# Nanobody variants against a Sneathiella DUF3253 protein

The target is a DUF3253 domain-containing protein from Sneathiella, and the binder is a 120-residue nanobody. All structures and binding effects here are computed rather than measured, and may be mistaken.

Target sequence: MTDARNKSDDEATSPAEEDPVIGYILRAVSSGKDVAPQEIAAAIAADRAKPTAPEDIWRKYMTAVRQQAIHLARQDKLLIIRKGEVADPNDFKGLYKLRKVSSD

Starting design: QVQLQESGGGLVQPGGSLRLSCAASGFNSILYIMSWVRQAPGEGREWVSSIHGFSEKTYYADSVKGRFTIARDNVKNTLYLLMDSLKSDDTAVYYCARSNVGLGLNNASWGQGTQVTVSS

Folding the sequences together gives this model.
């Protein structure tokens, strides 16, 4: 068995190098404006999709965005906003937006 | 409200330079593909240059490659087009546009345009 440590294989061994969707979410909300998850999914698709990708390719990122948004909100690193108010990340339904947590 | 406001156009001699600006408001431009598109009198719209969101990769039409540079200032939420070595063929109204991948320019948001005139 060859233990070939390609840089690509070892790049994601640290918890600090987690799912890149987390980075997209945090950058998207960094302006302080509330951001719809669809906007983030579309931005990820724009960054990663081939030129031949279908118009609705952003939809494939929606599940990942939702899951990571809930994950971040449970850690108090992100706010889930419904109808202008902070929602419980463990129990919310319907349309929502994402807001950065105030650093102060 | 999504708003795009172009400025910086004007009259310039061939070989001259201009910097166009597009002030964006109502959205974070890093989430979108931002483009410059131009329209000469009596012509259809011609794509000029784009800058992608997070990757910040830049793309240029062959007619402007090597002469024009697209840039984005994420702090000011402003898009730029630096135009060098201008030719009479570059005379047009220049528009700033916001679009997503897969939607192209068909559903883009557009500014009002800024006139660039290159006269010999």

Numbering runs sequentially along each chain and follows no antibody scheme.

The starting design sets its three binding loops against a largely helical surface. In CDR1, Leu31 rests on target Ala28 and Ala43, Tyr32 hydrogen-bonds to target Glu39, and Ile33 meets target Ala46. In CDR2, Phe54 lies against target Tyr24, Arg27, Ala43 and Asp47, while Ser55 hydrogen-bonds to that aspartate. Val101 in CDR3 covers target Ala45 and Ala46. This is the first working design, and each candidate is built on and compared with the working design of the moment.

## 1. Isoleucine 33 to valine

With isoleucine 33 changed to valine, the predicted grip on the target neither tightens nor loosens. The shorter CDR1 side chain only grazes target Ala46, where isoleucine sits snugly, so that packing seems to contribute little. The working design keeps Ile33.

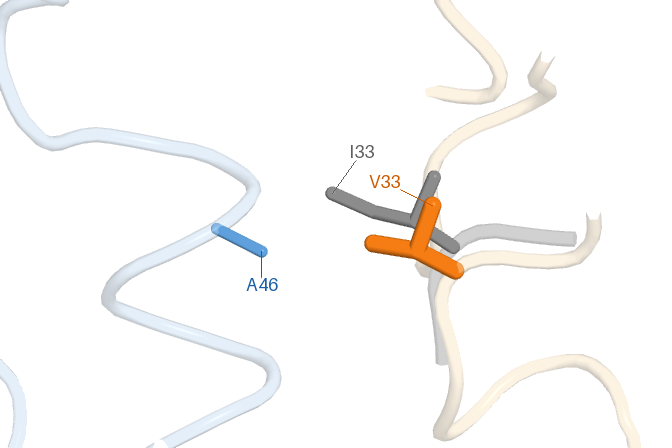
Isoleucine 33 to valine beside target Ala46, with the old side chain in gray, the new one in orange and the target in blue. Throughout, dashed lines are the polar contacts of just the one model drawn; a bond that most other predictions lack is treated as absent in the text.

## 2. Serine 55 to glycine, lysine 57 to arginine, valine 101 to leucine

In the prediction, changing serine 55 to glycine, lysine 57 to arginine and valine 101 to leucine appears to boost binding. In CDR2, Gly55 gives up serine's hydrogen bonds to target Asp47, but Arg57 forms a salt bridge there, whereas the lysine has no lasting partner. In CDR3, the longer Leu101 trades target Ala45 and Ala46 for Gln38, Ala42 and Trp58.

The pose shifts, adding packing between binder Leu31 and target Val35, binder Tyr32 and target Glu39, and binder Leu103 and target Ala46. Charge pairing and broader nonpolar contact may both help, though no mutation can be credited alone. All three enter the working design.

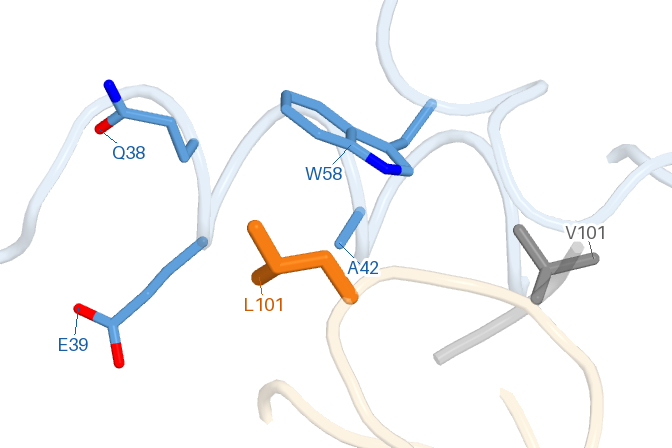
Valine 101 to leucine near target Gln38, Glu39, Ala42 and Trp58, with the old binder laid onto the new pose.

## 3. Arginine 57 to isoleucine, glycine 102 to alanine, asparagine 106 to glutamine

Following mutation of arginine 57 to isoleucine, glycine 102 to alanine and asparagine 106 to glutamine, the complex shows severely impaired predicted binding. In the working design, Arg57 pairs with target Asp47, Gly102 skims target Glu55 and Trp58, and Asn106 hydrogen-bonds to that glutamate. The candidate cannot be placed reliably, so loss of the charge pair and crowding in CDR3 remain only possibilities. It is set aside.

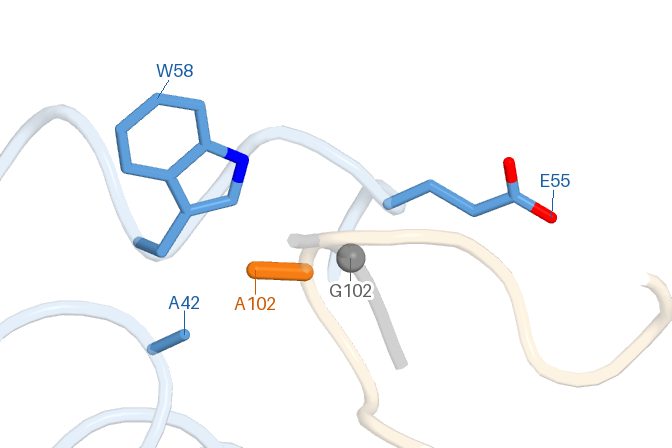
Glycine 102 to alanine, with target Ala42, Glu55 and Trp58.

## 4. Phenylalanine 54 to valine, leucine 101 to arginine

With phenylalanine 54 changed to valine and leucine 101 to arginine, the modelled grip loosens sharply. No trustworthy pose emerges. Valine removes the ring that lies against target Tyr24, Arg27, Ala28 and Ala43, while arginine puts a charge where leucine meets target Gln38, Ala42 and Trp58. Either could be responsible, and neither is kept.

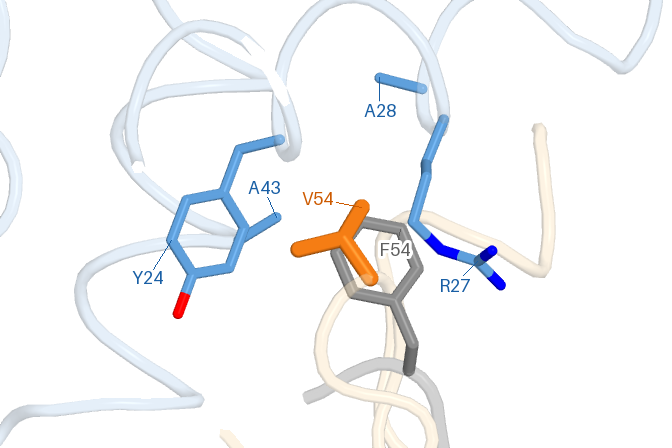
Phenylalanine 54 to valine, with target Tyr24, Arg27, Ala28 and Ala43.

## 5. Leucine 31 to phenylalanine

As computed, leucine 31 to phenylalanine appears to compromise binding. Both side chains contact target Ala28, Val35 and Glu39. Elsewhere, binder His52 settles against target Ala46, while binder Leu103 leaves it and gains a backbone hydrogen bond with target Glu55. The bulkier ring may nudge the interface into a poorer fit, though the contacts show no clear cause. Leu31 stays.

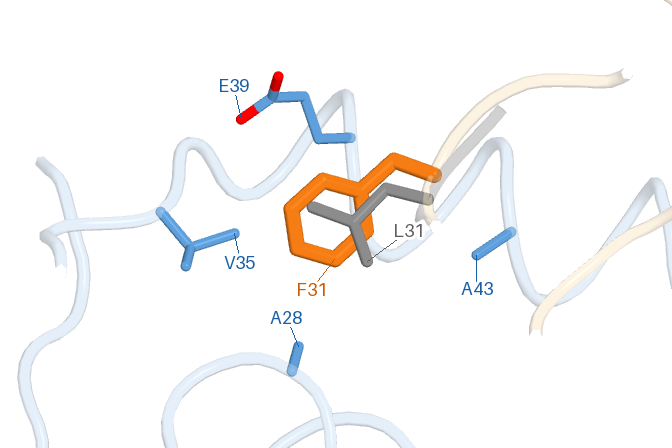
Leucine 31 to phenylalanine, with target Ala28, Val35, Glu39 and Ala43.

## 6. Phenylalanine 54 to tryptophan

Following mutation of phenylalanine 54 to tryptophan, the modelled complex shows impaired binding. Tryptophan still reaches target Tyr24, Arg27 and Ala43, but loses the contact with Ala28 and the hydrogen bond from its own backbone to Arg27. Binder Leu31 also parts from target Val35. The larger ring seems to fit this site less well, and Phe54 is retained.

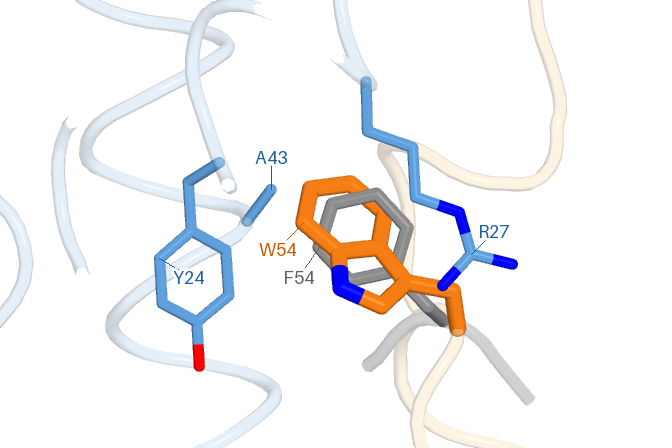
Phenylalanine 54 to tryptophan near target Tyr24, Arg27 and Ala43, with the old binder laid onto the new pose.

## 7. Asparagine 28 to glutamine

With asparagine 28 changed to glutamine, the predicted grip tightens. The CDR1 asparagine only brushes Ser31 in a target loop, whereas glutamine hydrogen-bonds to it and lies against target Lys33. The extra methylene probably brings the amide within bonding distance. Binder His52 also gains packing against target Ala46, while binder Leu31 loses target Val35. Gln28 joins the working design.

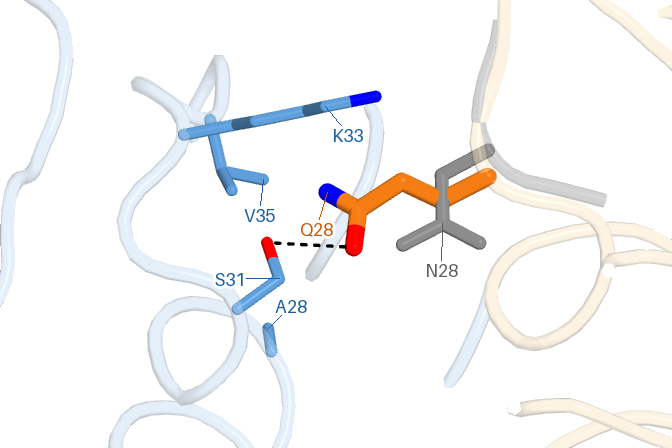
Asparagine 28 to glutamine, with target Ala28, Ser31, Lys33 and Val35.

## 8. Glutamine 28 to phenylalanine, arginine 57 to tyrosine

In the calculation, changing glutamine 28 to phenylalanine and arginine 57 to tyrosine appears to compromise binding badly. In the working design, Gln28 hydrogen-bonds to target Ser31, and Arg57 now bonds to the target backbone at Asp47 and Ala49. Rigid rings may be poor substitutes for these flexible polar groups, but there is no dependable pose to confirm it. Both mutations are dropped.

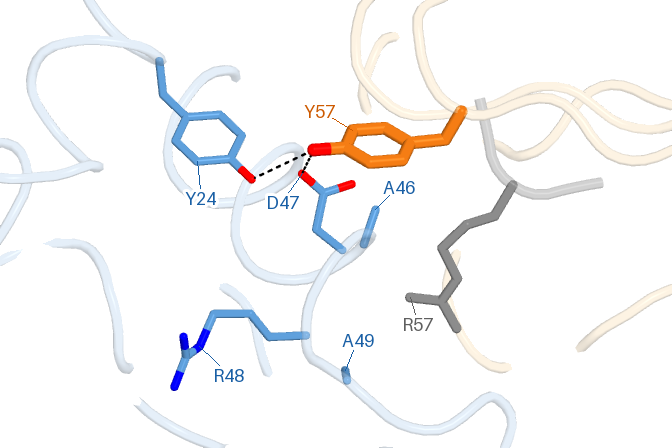
Arginine 57 to tyrosine, with target Tyr24 and Ala46 through Ala49.

## 9. Histidine 52 to isoleucine

Following mutation of histidine 52 to isoleucine, predicted binding is greatly impaired. The CDR2 histidine both touches target Ala46 and hydrogen-bonds to its backbone, while isoleucine can only touch it. Binder Leu101 also loses target Gln38, Ala42 and Trp58, and a new bond from binder Gln28 to the backbone of target Ala28 does not compensate. His52 may help seat the neighbouring CDR3, and it stays.

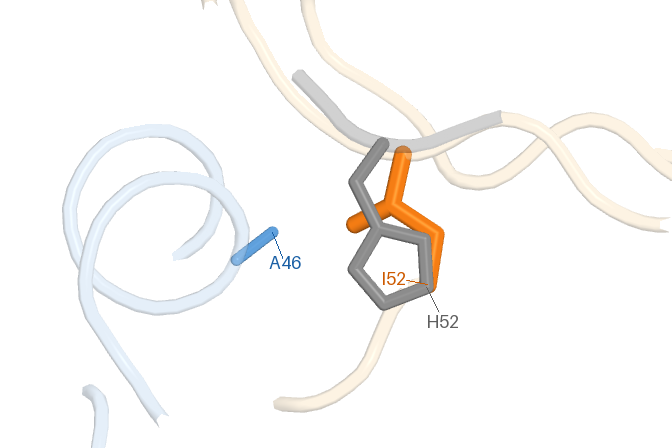
Histidine 52 to isoleucine, with target Ala46.

## 10. Tyrosine 32 to phenylalanine

With tyrosine 32 changed to phenylalanine, the computed grip loosens drastically. Removing the hydroxyl ends the hydrogen bond to target Glu39, and the ring scarcely reaches that residue. Packing is also lost between binder His52 and target Ala46, and between binder Leu101 and target Gln38. The bond from hydroxyl to carboxylate looks like an anchor for the wider interface. Tyr32 is retained.

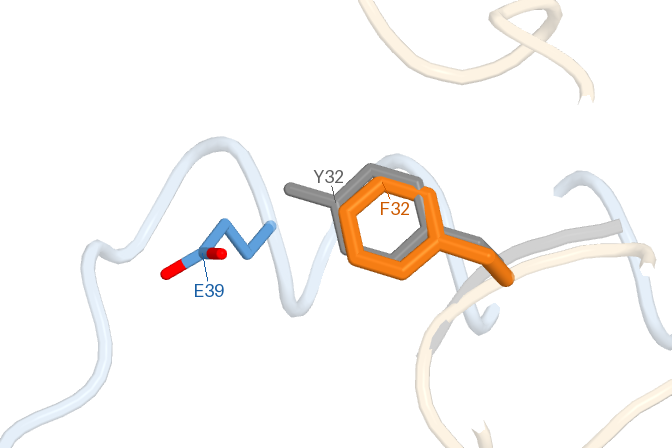
Tyrosine 32 to phenylalanine, with target Glu39.

## 11. Isoleucine 30 to valine, isoleucine 33 to valine

As modelled, changing isoleucine 30 to valine and isoleucine 33 to valine appears to boost binding. In CDR1, Val30 loses a faint contact with target Arg27, and Val33 draws back from target Ala46. The backbone of binder Phe54 also stops bonding to target Arg27. These losses do not explain the gain. Val33 alone is neutral in candidate 1, but on a different background, so Val30 cannot take sole credit. Both are carried forward.

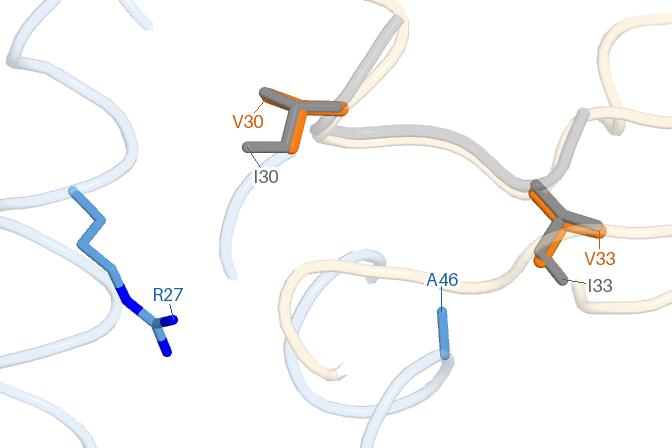
Isoleucines 30 and 33 to valine, with target Arg27 and Ala46.

## 12. Asparagine 106 to serine

Following mutation of asparagine 106 to serine, the complex shows essentially unchanged predicted binding. By now this CDR3 asparagine makes only glancing contact with target Glu55, so little seems to be lost when the shorter serine falls out of reach. The working design keeps Asn106.

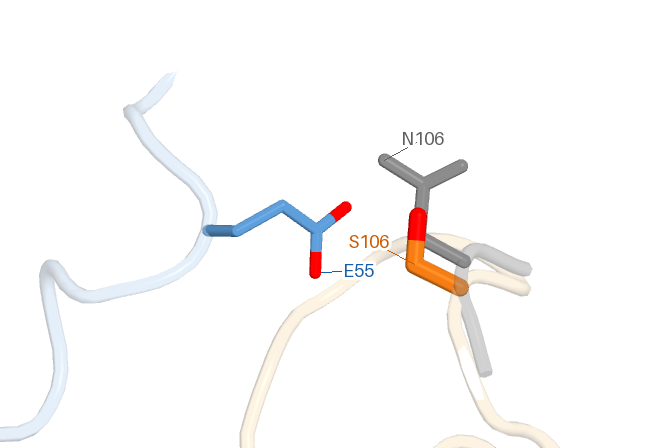
Asparagine 106 to serine, with target Glu55.

## 13. Phenylalanine 54 to isoleucine, leucine 101 to methionine

With phenylalanine 54 changed to isoleucine and leucine 101 to methionine, the grip is predicted to loosen greatly. Ile54 loses target Ala28 and Met101 loses target Ala42, though each keeps its other partners. Binder His52 and Tyr59 stop resting against target Ala46 and Pro51 respectively, and binder Arg57 releases the backbone of target Ala49. Both replacements are hydrophobic, which suggests that shape matters at one or both sites. Neither is adopted.

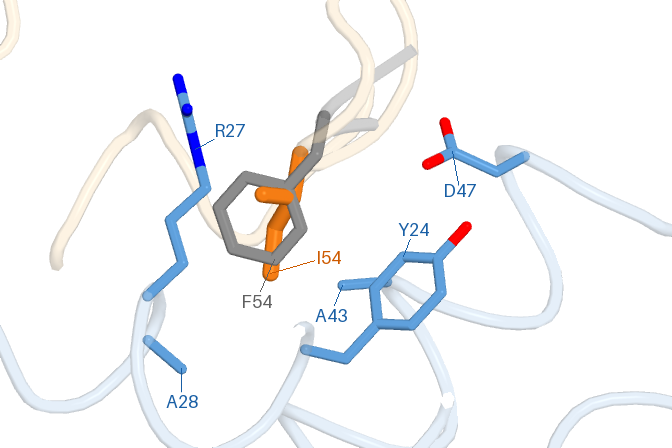
Phenylalanine 54 to isoleucine, with target Tyr24, Arg27, Ala28, Ala43 and Asp47.

## 14. Arginine 57 to tyrosine, leucine 101 to serine

In the prediction, changing arginine 57 to tyrosine and leucine 101 to serine appears to compromise binding severely. Tyr57 still lies against target Asp47 but lacks arginine's hydrogen bonds to the backbone of Ala46, Asp47 and Ala49. The small, polar Ser101 leaves target Gln38, Ala42 and Trp58 and bonds to the backbone of Glu55. Binder Tyr59 loses target Pro51, while binder Glu56 gains a salt bridge with target Arg27. The new polar contacts apparently cannot cover the losses, and the working design stands.

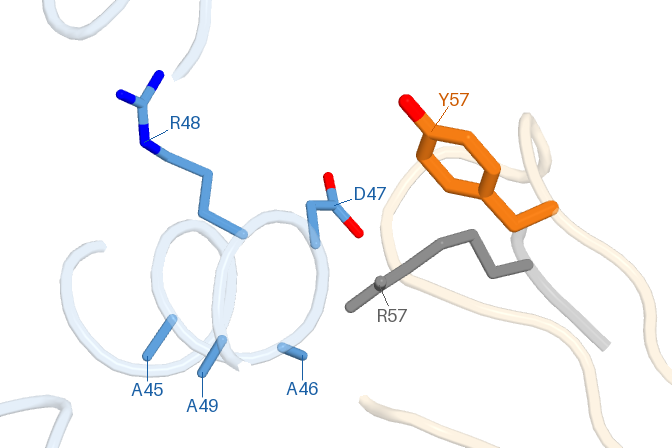
Arginine 57 to tyrosine, with target Ala45 through Ala49.

## 15. Arginine 57 to aspartate, leucine 101 to glutamine

Following mutation of arginine 57 to aspartate and leucine 101 to glutamine, the modelled complex shows heavily impaired binding. Asp57 cannot donate arginine's hydrogen bonds and hardly meets target Asp47, whose like charge may repel it. Gln101 keeps target Ala42 and Trp58 but loses Gln38, and sets a polar amide against nonpolar surface. The two effects cannot be separated, and both mutations are dropped.

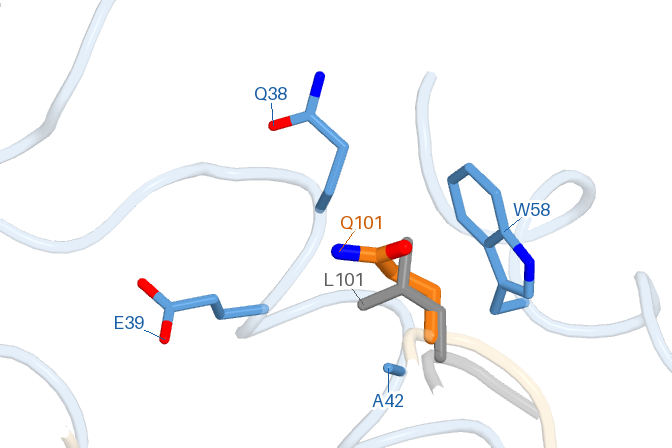
Leucine 101 to glutamine, with target Gln38, Glu39, Ala42 and Trp58.

## 16. Tyrosine 32 to isoleucine, leucine 103 to threonine

With tyrosine 32 changed to isoleucine and leucine 103 to threonine, the expected grip becomes far looser. The candidate's placement is too uncertain to assign contacts. Isoleucine lacks the hydroxyl that bonds to target Glu39, and candidate 10 suggests this could suffice. Any added cost of replacing binder Leu103, which covers target Ala46 and Pro51, is unknown. The working design is unchanged.

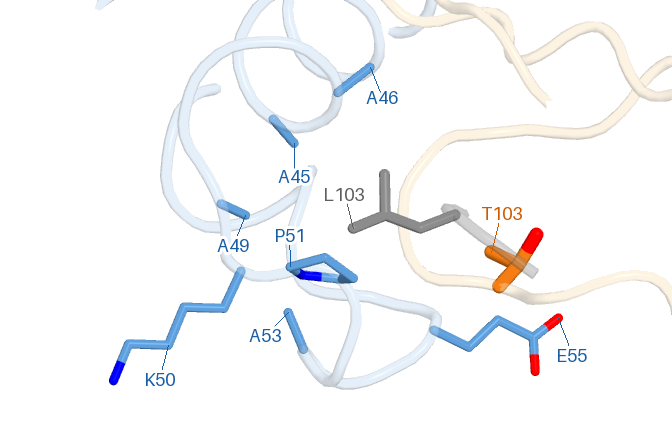
Leucine 103 to threonine near target Ala46, Pro51 and their neighbours, with the variant laid onto the earlier design's pose.

## 17. Leucine 31 to isoleucine, phenylalanine 54 to leucine

As computed, changing leucine 31 to isoleucine and phenylalanine 54 to leucine appears to compromise binding greatly. Ile31 keeps target Glu39 but exchanges Ala28 and Ala43 for Val35. Leu54 holds target Tyr24, Arg27 and Ala28 yet also misses Ala43, and binder Arg57 loses its bond to the backbone of target Ala49. Uncovering target Ala43 may contribute, though neither mutation is isolated. Neither is kept.

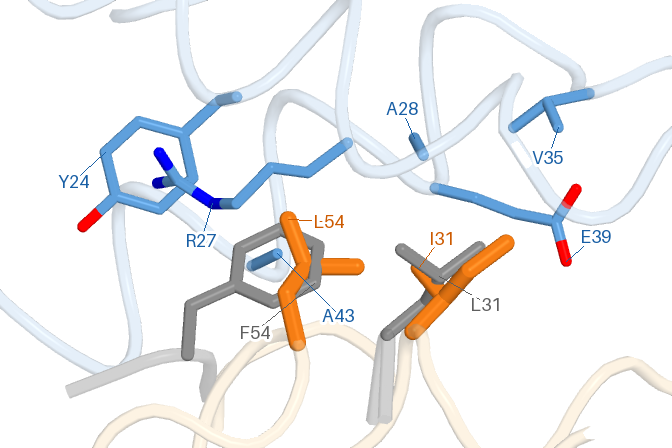
Leucine 31 to isoleucine and phenylalanine 54 to leucine, with target Tyr24, Arg27, Ala28, Val35, Glu39 and Ala43.

## The final design

Candidate 11 is the best overall. It carries asparagine 28 to glutamine, isoleucines 30 and 33 to valine, serine 55 to glycine, lysine 57 to arginine and valine 101 to leucine. Its predicted binding is far better than that of the starting design, with moderate confidence in the modelled interface.

Final sequence: QVQLQESGGGLVQPGGSLRLSCAASGFQSVLYVMSWVRQAPGEGREWVSSIHGFGERTYYADSVKGRFTIARDNVKNTLYLLMDSLKSDDTAVYYCARSNLGLGLNNASWGQGTQVTVSS

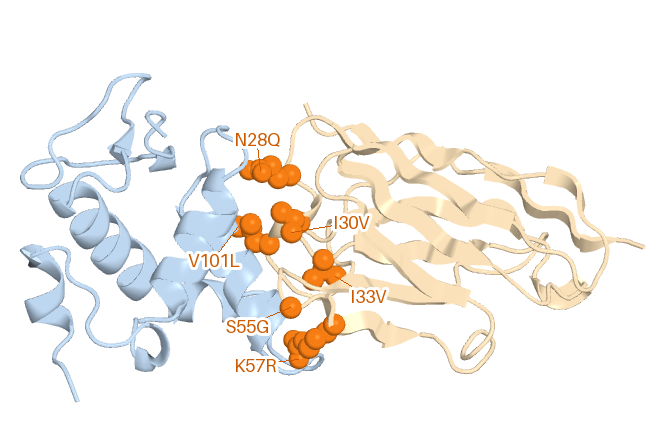
The whole final complex, with the target in pale blue, the binder in pale orange and side chains that differ from the start as orange spheres.

## What this target wants from a binder

The predictions favor closely fitted nonpolar side chains on the target's alanine-rich helical face, flanked by hydrogen bonds. Single mutations give the clearest evidence. They favor binder Tyr32, with its hydroxyl on target Glu39, binder His52, bonded to the backbone of target Ala46, and binder Gln28, long enough to reach target Ser31. They also favor binder Leu31 and Phe54 over bulkier replacements around target Ala28 and Ala43.

Evidence for binder Arg57 and Leu101 comes only from combined mutations, but it is consistent. Position 57 seems to suit a long, positive hydrogen-bond donor near target Asp47 and the adjoining backbone, and position 101 a branched hydrophobic side chain spanning target Gln38, Ala42 and Trp58. Binder Gly55 adds a backbone hydrogen bond to target Asp47 in the final model, and binder Tyr59 and Leu103 cover target Pro51, though none is tested alone. Binder positions 30, 33 and 106 tolerate the smaller residues tried.

The predictions argue against removing the hydrogen-bonding groups at binder positions 32 and 52 or enlarging 31 and 54. Less directly, they disfavor exchanging the ring at 54 for an aliphatic chain or replacing Arg57 or Leu101.